# Designing a minibinder against a Toshachvirinae AAA-ATPase

Charged side chains are costly to pull out of water, yet this site mixes acidic and basic groups with aromatic and aliphatic ones across helices, strands and loops. A binder has to cover the greasy parts without stranding the charges. The target is an AAA-ATPase from Toshachvirinae, possibly a single domain of it, and the binder has 84 residues. Every structure and binding outcome here is computed, and nothing is measured.

Target sequence: MNNILDLAVPATETVTSVNILIHGDSGAGKTTFAGSGRDNGKNDLILAIEKGTVSAARSGSQANVLQINTWEELNQAIDAIVDDPDRFEWVVVDSITKLQDLIWDHILSEAVGRNPSRSRYKRELQEYGEAQARLSEVVERLNNSDANILWTALSDLEVDEQGNEFKMPSIHGRGGKQAAWVCAQMDTVIYLSVIEHNGRLHRRFQFNKTPEAYAKDRLQTFQKAQGDLTLAKLTDKIVGVGEEDNTNNETKEN

Starting binder: MPEKLKEYGLSEEEVEKLVIEVYNMHKKEYGDKKDIIRDFIKFELRFLLGNKQGDHDKTISGYFDAEEIRELRREMKKIIEKVQ

A model of the two together, with the target as the first chain:
Amino acid sequence: MNNILDLAVPATETVTSVNILIHGDSGAGKTTFAGSGRDNGKNDLILAIEKGTVSAARSGSQANVLQINTWEELNQAIDAIVDDPDRFEWVVVDSITKLQDLIWDHILSEAVGRNPSRSRYKRELQEYGEAQARLSEVVERLNNSDANILWTALSDLEVDEQGNEFKMPSIHGRGGKQAAWVCAQMDTVIYLSVIEHNGRLHRRFQFNKTPEAYAKDRLQTFQKAQGDLTLAKLTDKIVGVGEEDNTNNETKEN
Amino acid sequence: MPEKLKEYGLSEEEVEKLVIEVYNMHKKEYGDKKDIIRDFIKFELRFLLGNKQGDHDKTISGYFDAEEIRELRREMKKIIEKVQ
Repeated sequence: MNNILDLAVPATETVTSVNILIHGDSGAGKTTFAGSGRDNGKNDLILAIEKGTVSAARSGSQANVLQINTWEELNQAIDAIVDDPDRFEWVVVDSITKLQDLIWDHILSEAVGRNPSRSRYKRELQEYGEAQARLSEVVERLNNSDANILWTALSDLEVDEQGNEFKMPSIHGRGGKQAAWVCAQMDTVIYLSVIEHNGRLHRRFQFNKTPEAYAKDRLQTFQKAQGDLTLAKLTDKIVGVGEEDNTNNETKEN
Repeated sequence: MPEKLKEYGLSEEEVEKLVIEVYNMHKKEYGDKKDIIRDFIKFELRFLLGNKQGDHDKTISGYFDAEEIRELRREMKKIIEKVQ
């Protein structure tokens, strides 16, 4: 135990929980996808970060939904997930865009509590840094856990260094650097859109960066964009890759 | 200014006020970093639109198409230049 390098393990023996982000415009089907896990979602937890509502779009899904209304409730849920990461097949955070709203609600409420003259509608410079740090902490706590995490996000237009416009997860901070950092914490980032083909609307799941949108797939699940994808099908693909690469290493899925 | 602003219940005056207030708040530290100033303005505009529409589940690209967003960026730049 006198050399930190003695703790190193072969890559094939590491824990293989996965962190995935799916982004798309409102109405693209992100919530439907989040509820479409194996066994009709029965083994999944959705953290619904919405004030006063639980989406009825879960009709037909049997996913377990926990409504998160406050920063304190969120942290209690994260503590429980980190302490028991195998309880659910997927933990869905729906959505990281609303998570930023929740963080700001907390920051502004505390600011008013310290100074009742403080406007609840006007943010101060140092508060942007706090909001960014709190978001990073949540992402780190969940993504570094042994749980499989699916993040949903709205998309928004960004500009690259060459001036090209493309869709990126809508995550505020540092002129787009916060969004880039969040994406860097993911194994796979999926862009979900609705396309028209022969007069009918279809969902399109993109796993590779295109001129239209950011995406990536370190898990090498699919080489082409997918239609009619469910979280169940994605899970089966990930497990198949894991079984081929890691047959003698039993992990959290045992 | 995109005509959709009026459809969403925002006047050009309200948008101009927002842009100026956000710029003035951040100009000391970020005044020469246009991408960062734009990001701050875009974030605050999202909340203003959400309050007007009663729908906080949208981003700027949910309210405007790409050409309208380019027009907004041009107008924001003009507003900032007037107060520099």

Each design is compared with the template, the best design so far. The first template is the starting binder, which has no reliably predicted position on the target. All edits are to the binder, and target residues are identified as such.

## 1. p.Gly62Glu

Gly62 lies in a loop, with no contacts that can be trusted. Is binding lost with this edit? No, predicted binding stays about level, and the template is unchanged. Glu62 hydrogen-bonds to target Ser26 but also presses against target Asp25, so like-charge repulsion may offset the gain.

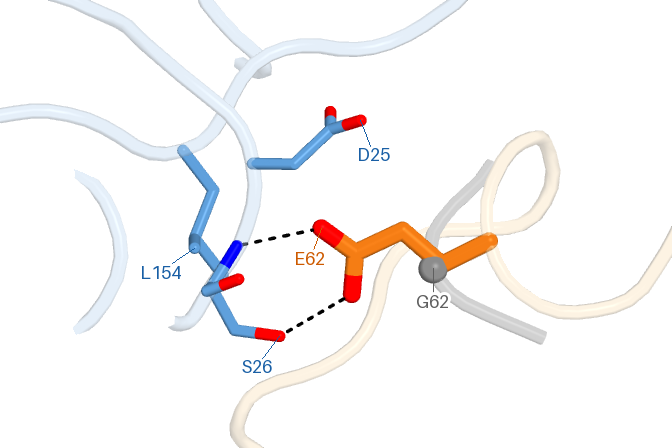
p.Gly62Glu near target Asp25, Ser26 and Leu154, with the old side chain gray, the new one orange and target residues blue. Each close-up shows one of several predicted models, with close polar atoms joined by dashes; the text goes by what most predictions agree on, which may be fewer bonds.

## 2. p.Phe43Thr and p.Asp57Leu

Phe43 is in helix 3 and Asp57 in a loop, both without known partners. Do these edits strengthen the binder's hold? No, predicted binding gets weaker. The placement remains uncertain, so contacts cannot say whether losing the ring or the charge is responsible.

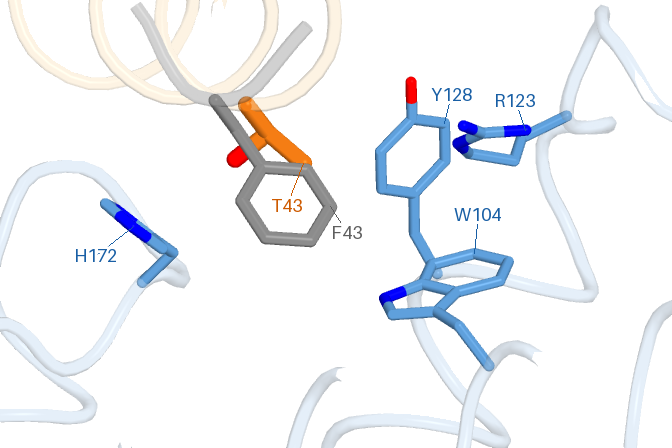
p.Phe43Thr with target Trp104, Arg123, Tyr128 and His172.

## 3. p.Met25Ile and p.Ile69Asp

Met25 in helix 2 and Ile69 in helix 4 also lack dependable contacts. Does this variant weaken or strengthen the association? It is predicted to weaken it, again with no clear binding mode. Both new residues are less favorable in helices than those they replace, which might contribute.

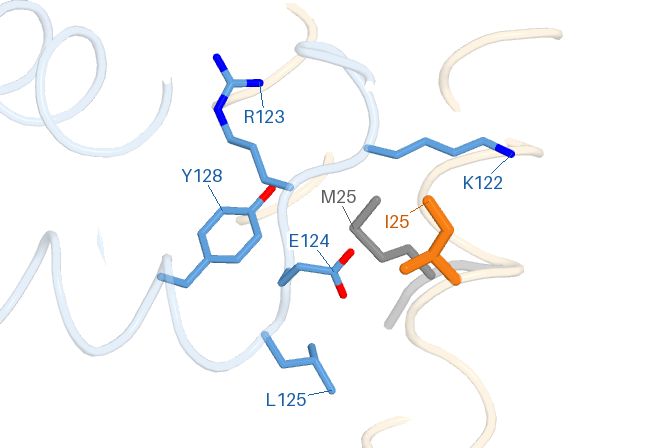
p.Met25Ile with target Arg123, Glu124, Leu125 and Tyr128.

## 4. p.Met25Leu and p.Arg73Ala

Neither Met25 nor Arg73, in helix 4, has an established partner. Is binding lost with this pair? No, the model shows a gain, and this design becomes the template. The binder now takes up a definite position, with Leu25 grazing target Arg123, Leu125 and Tyr128 and Ala73 making no consistent contact. Leucine and alanine both suit helices, but such light contacts explain little, and neither edit can be credited alone.

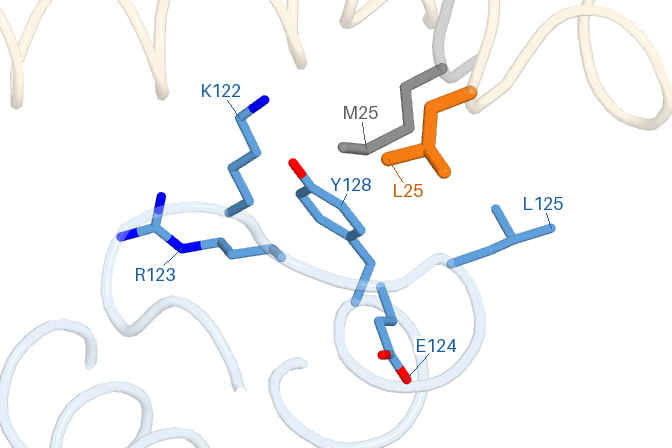
p.Met25Leu with target Arg123, Glu124, Leu125 and Tyr128.

## 5. p.Lys42Leu, p.Phe43His and p.Thr59Lys

In helix 3, Lys42 hydrogen-bonds to the backbone of target Leu157, and Phe43 rests against target Trp104, Arg123 and His172. Loop residue Thr59 hydrogen-bonds to target Ser155 and Asp156. Do these edits tighten the grip? No, predicted binding gets much weaker, and the binder's placement becomes unreliable. Leucine cannot make the lysine's hydrogen bond, and a long lysine may not fit where threonine meets the target strand.

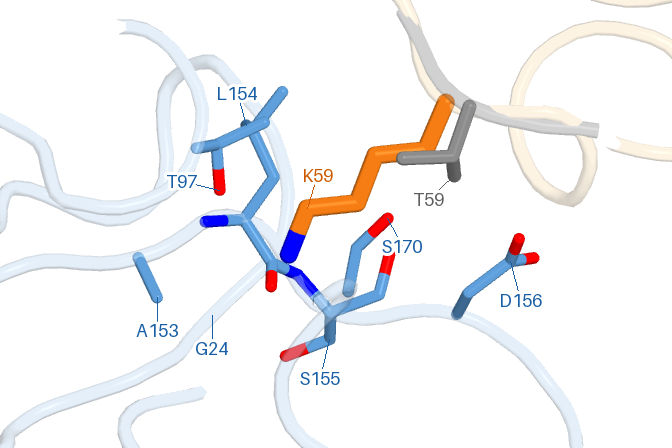
p.Thr59Lys, overlaid on the earlier design's pose, with target Leu154, Ser155 and Asp156.

## 6. p.Leu25Lys, p.Glu29Gln and p.Asp39Glu

Leu25 and Glu29, in helix 2, brush target Leu125. Asp39, in helix 3, hydrogen-bonds to target His172 and the backbone of target Gly173. Is the association weakened or strengthened? Weakened, in the prediction, and no trustworthy arrangement remains. Glutamate may overshoot the aspartate's partners, or lysine may sit poorly beside the target's leucine and arginine.

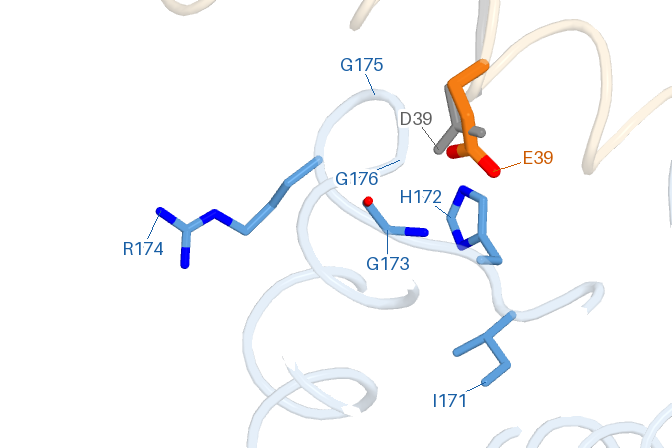
p.Asp39Glu with target His172, Gly173, Arg174 and Gly175.

## 7. p.Asp35Leu, p.Glu44Ala and p.Phe47Leu

All three lie in helix 3. Asp35 skims target Gly175, Glu44 forms a salt bridge with target Arg123 and a hydrogen bond with target Tyr128, and Phe47 lies against target Asp101 and Arg123. Is binding lost with these edits? Yes, computed binding declines steeply, and the binder no longer docks convincingly. The missing salt bridge is a plausible cause, though the edits are not separated.

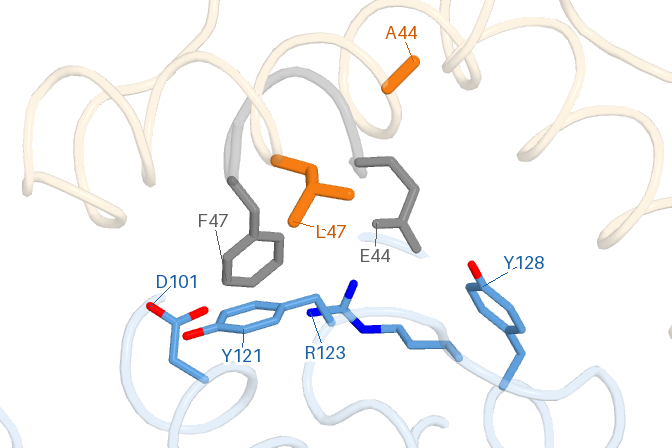
p.Phe47Leu and p.Glu44Ala, overlaid on the earlier design's pose, with target Asp101, Arg123 and Tyr128.

## 8. p.His26Phe, p.Ile60Val and p.Gly62Glu

His26, in helix 2, leans on target Leu125 and Tyr128. In the loop, Ile60 just reaches target Asp156, and Gly62 has no regular partner. Does this trio strengthen the hold? Yes, it strengthens predicted binding, and all three edits enter the template.

Phe26 keeps the same neighbors, Val60 stays peripheral, and Glu62 again hydrogen-bonds to target Ser26 beside target Asp25. Thr59 loses its hydrogen bond to target Asp156. A nonpolar ring probably suits the leucine and tyrosine patch, and Glu62 alone made little difference earlier, but Phe26 is not tested by itself.

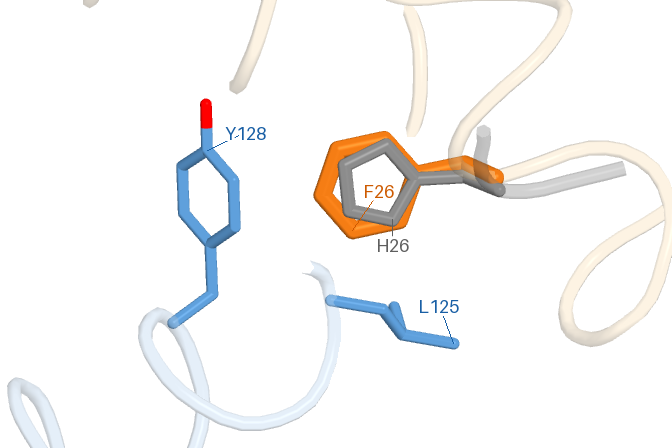
p.His26Phe with target Leu125 and Tyr128.

## 9. p.Phe43His

Phe43 now nestles against target Trp104, Tyr128 and His172. Does this variant weaken or strengthen the association? The model says it weakens it. His43 touches the same residues, so the likely difference is chemical: a smaller, polar ring covers this aromatic surface less well and costs more to remove from water.

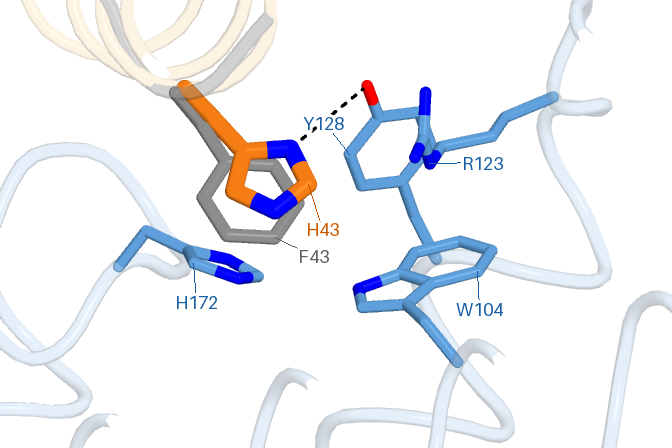
p.Phe43His with target Trp104, Arg123, Tyr128 and His172.

## 10. p.Phe47Leu

Phe47 sits against target Asp101 and Arg123. Is binding lost with leucine here? No, a large gain is predicted, and Leu47 joins the template.

Leucine makes only glancing contact with those two residues. Elsewhere, Phe40 reaches target Trp104 and Asp39 adds a backbone hydrogen bond to target His172, although Glu44 loses its bond to target Tyr128. Removing bulk may let helix 3 settle better. This also suggests that the other edits caused the decline in design 7, though its template differed.

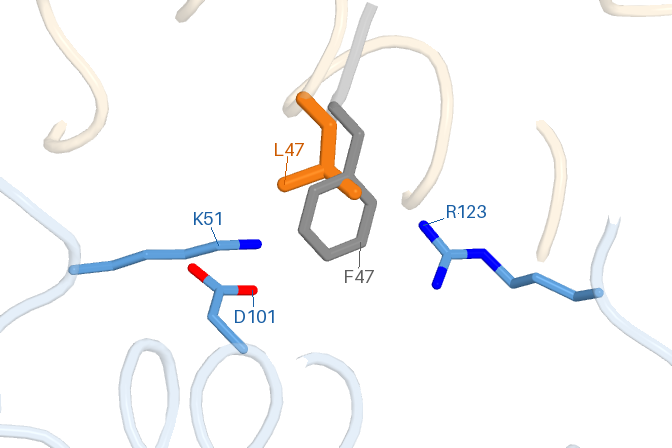
p.Phe47Leu with target Lys51, Asp101 and Arg123.

## 11. p.Ile69Met

Ile69 only grazes target Leu157. Does methionine strengthen the hold? No, predicted binding gets weaker. Met69 makes fuller contact with that leucine, but Phe40 comes away from target Trp104 and Arg123. The added contact at the edge may come at the expense of central packing.

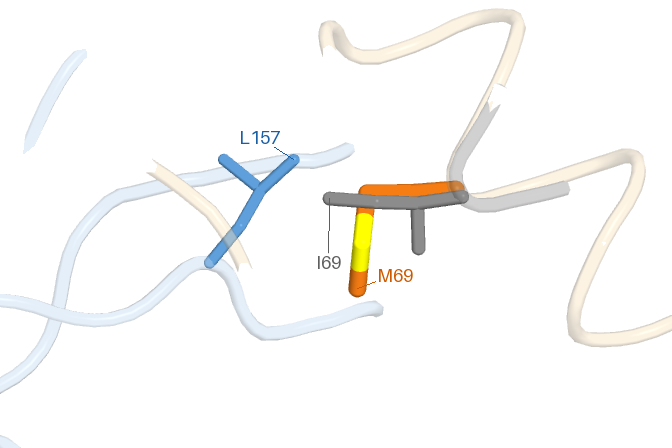
p.Ile69Met with target Leu157.

## 12. p.Phe26Lys and p.Lys42Tyr

Phe26 covers target Leu125 and Tyr128, while Lys42 forms salt bridges with target Asp156 and Glu158 and hydrogen-bonds to the backbone between them. Is the association weakened or strengthened? It is greatly weakened in the model. Lys26 retains the neighbors but brings charge to a greasy patch, and Tyr42 makes no lasting contact. Either change could be costly.

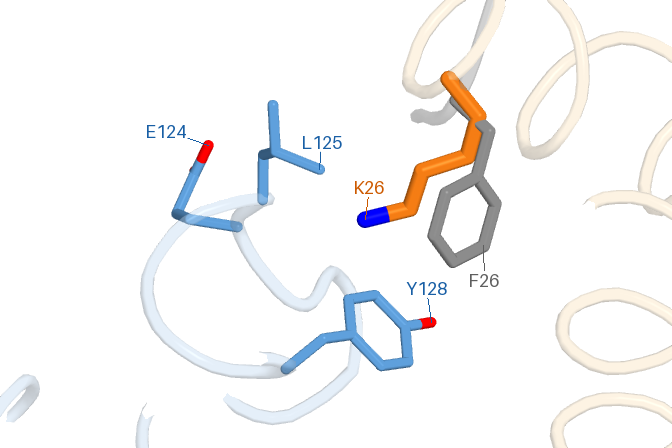
p.Phe26Lys with target Glu124, Leu125 and Tyr128.

## 13. p.Gly31Glu and p.Ala73Arg

Neither Gly31, in a loop, nor Ala73 has a steady partner on the target. Is binding lost with these edits? Yes, predicted binding declines. Arg73 meets target Val159 and Glu31 finds no partner, while Leu25 and Phe26 lose some of their target packing. Replacing a flexible glycine might shift helix 2, but the cause is unresolved.

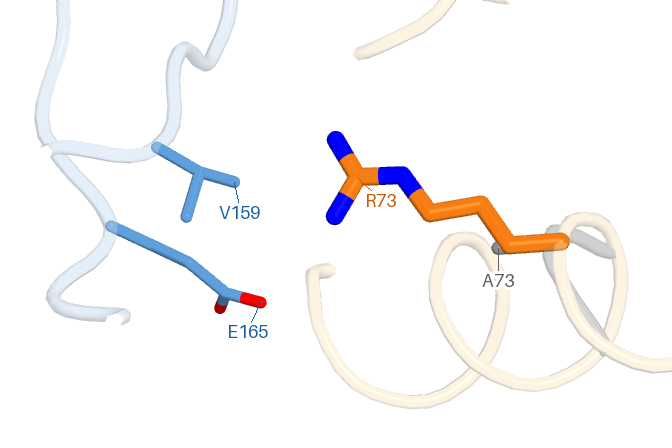
p.Ala73Arg with target Val159 and Glu165.

## 14. p.Glu29Gln, p.Phe43Ala and p.Arg46Lys

Glu29 rests on target Leu125 and Phe43 on target Trp104 and His172. Arg46, in helix 3, forms a salt bridge with target Asp101. Do these edits improve the hold? No, predicted binding gets far weaker, with no credible placement left. Losing the ring is the leading suspect, given design 9, but lysine may also replace arginine imperfectly.

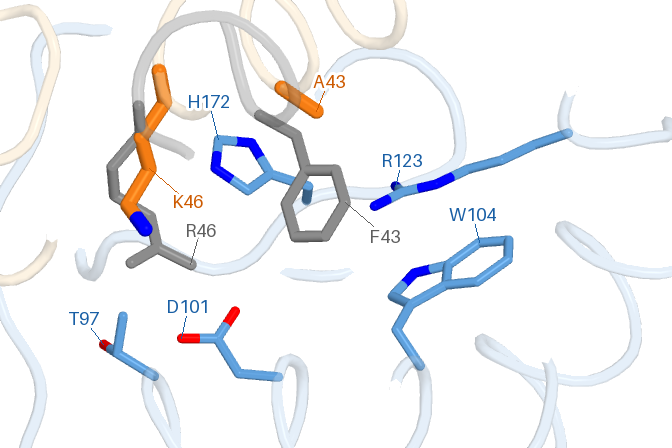
p.Phe43Ala and p.Arg46Lys with target Asp101, Trp104, Arg123 and His172.

## 15. p.Glu29Gly, p.Lys33Ile and p.Ala73Arg

Glu29 touches target Leu125, whereas loop residue Lys33 and Ala73 have no steady partners. Does this variant weaken or strengthen the association? It is predicted to do neither, and the template stays. Gly29 gives up the contact, Ile33 adds none, and Arg73 forms a salt bridge with target Glu165. Gains and losses may cancel, and arginine at 73 appears tolerable in this combination.

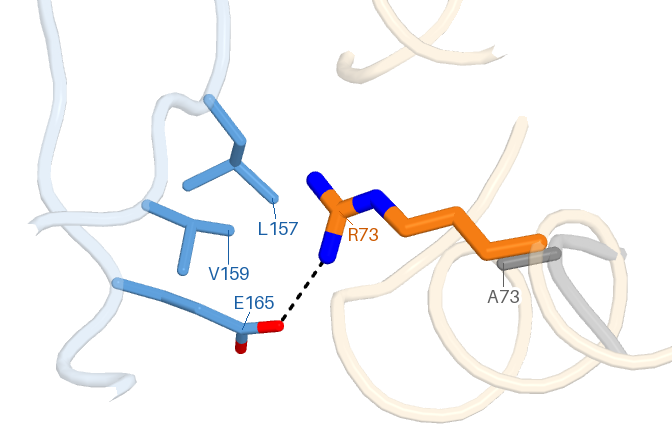
p.Ala73Arg with target Leu157, Val159 and Glu165.

## What does this target want from a binder?

The best overall is design 10, which carries p.Met25Leu, p.His26Phe, p.Phe47Leu, p.Ile60Val, p.Gly62Glu and p.Arg73Ala. Its interface is modelled with confidence, and its predicted binding is far better than the starting binder's.

Final binder: MPEKLKEYGLSEEEVEKLVIEVYNLFKKEYGDKKDIIRDFIKFELRLLLGNKQGDHDKTVSEYFDAEEIRELAREMKKIIEKVQ

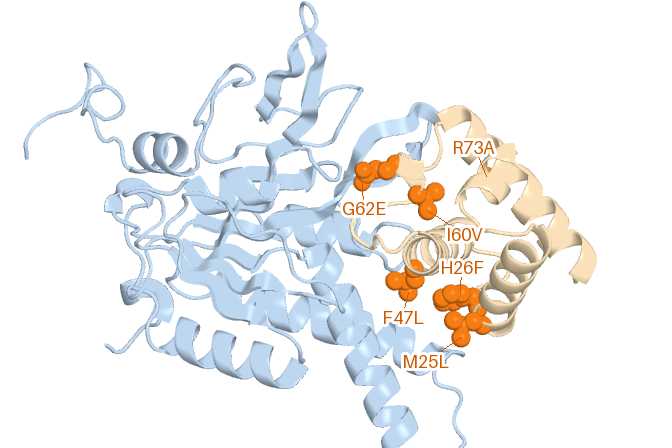
The final complex, with the target pale blue, the binder pale orange and side chains that differ from the start as orange spheres.

The predictions favor a nonpolar center. The binder's Phe40 and Phe43 cover target Trp104, while Leu25 and Phe26 meet the patch around target Leu125. Single edits give the firmest preferences: phenylalanine over histidine at 43, leucine over phenylalanine at 47, and isoleucine over methionine at 69.

Around that center, the models favor matched charges. Binder Lys42 pairs with target Asp156 and Glu158, Glu44 with target Arg123, Arg46 with target Asp101, Asp57 with target Lys98, and Arg70 with target Glu165. Short polar side chains supply hydrogen bonds: Asp39 at the target's His172 loop, and Thr59 and Ser61 along the strand holding target Asp156. The individual worth of these contacts is untested.

The predictions argue against shrinking Phe43 or making it polar and, less directly, against putting lysine at 25 or 26 or removing the charges at 42 and 44. They also caution against adding contacts at the rim if the central packing loosens in exchange.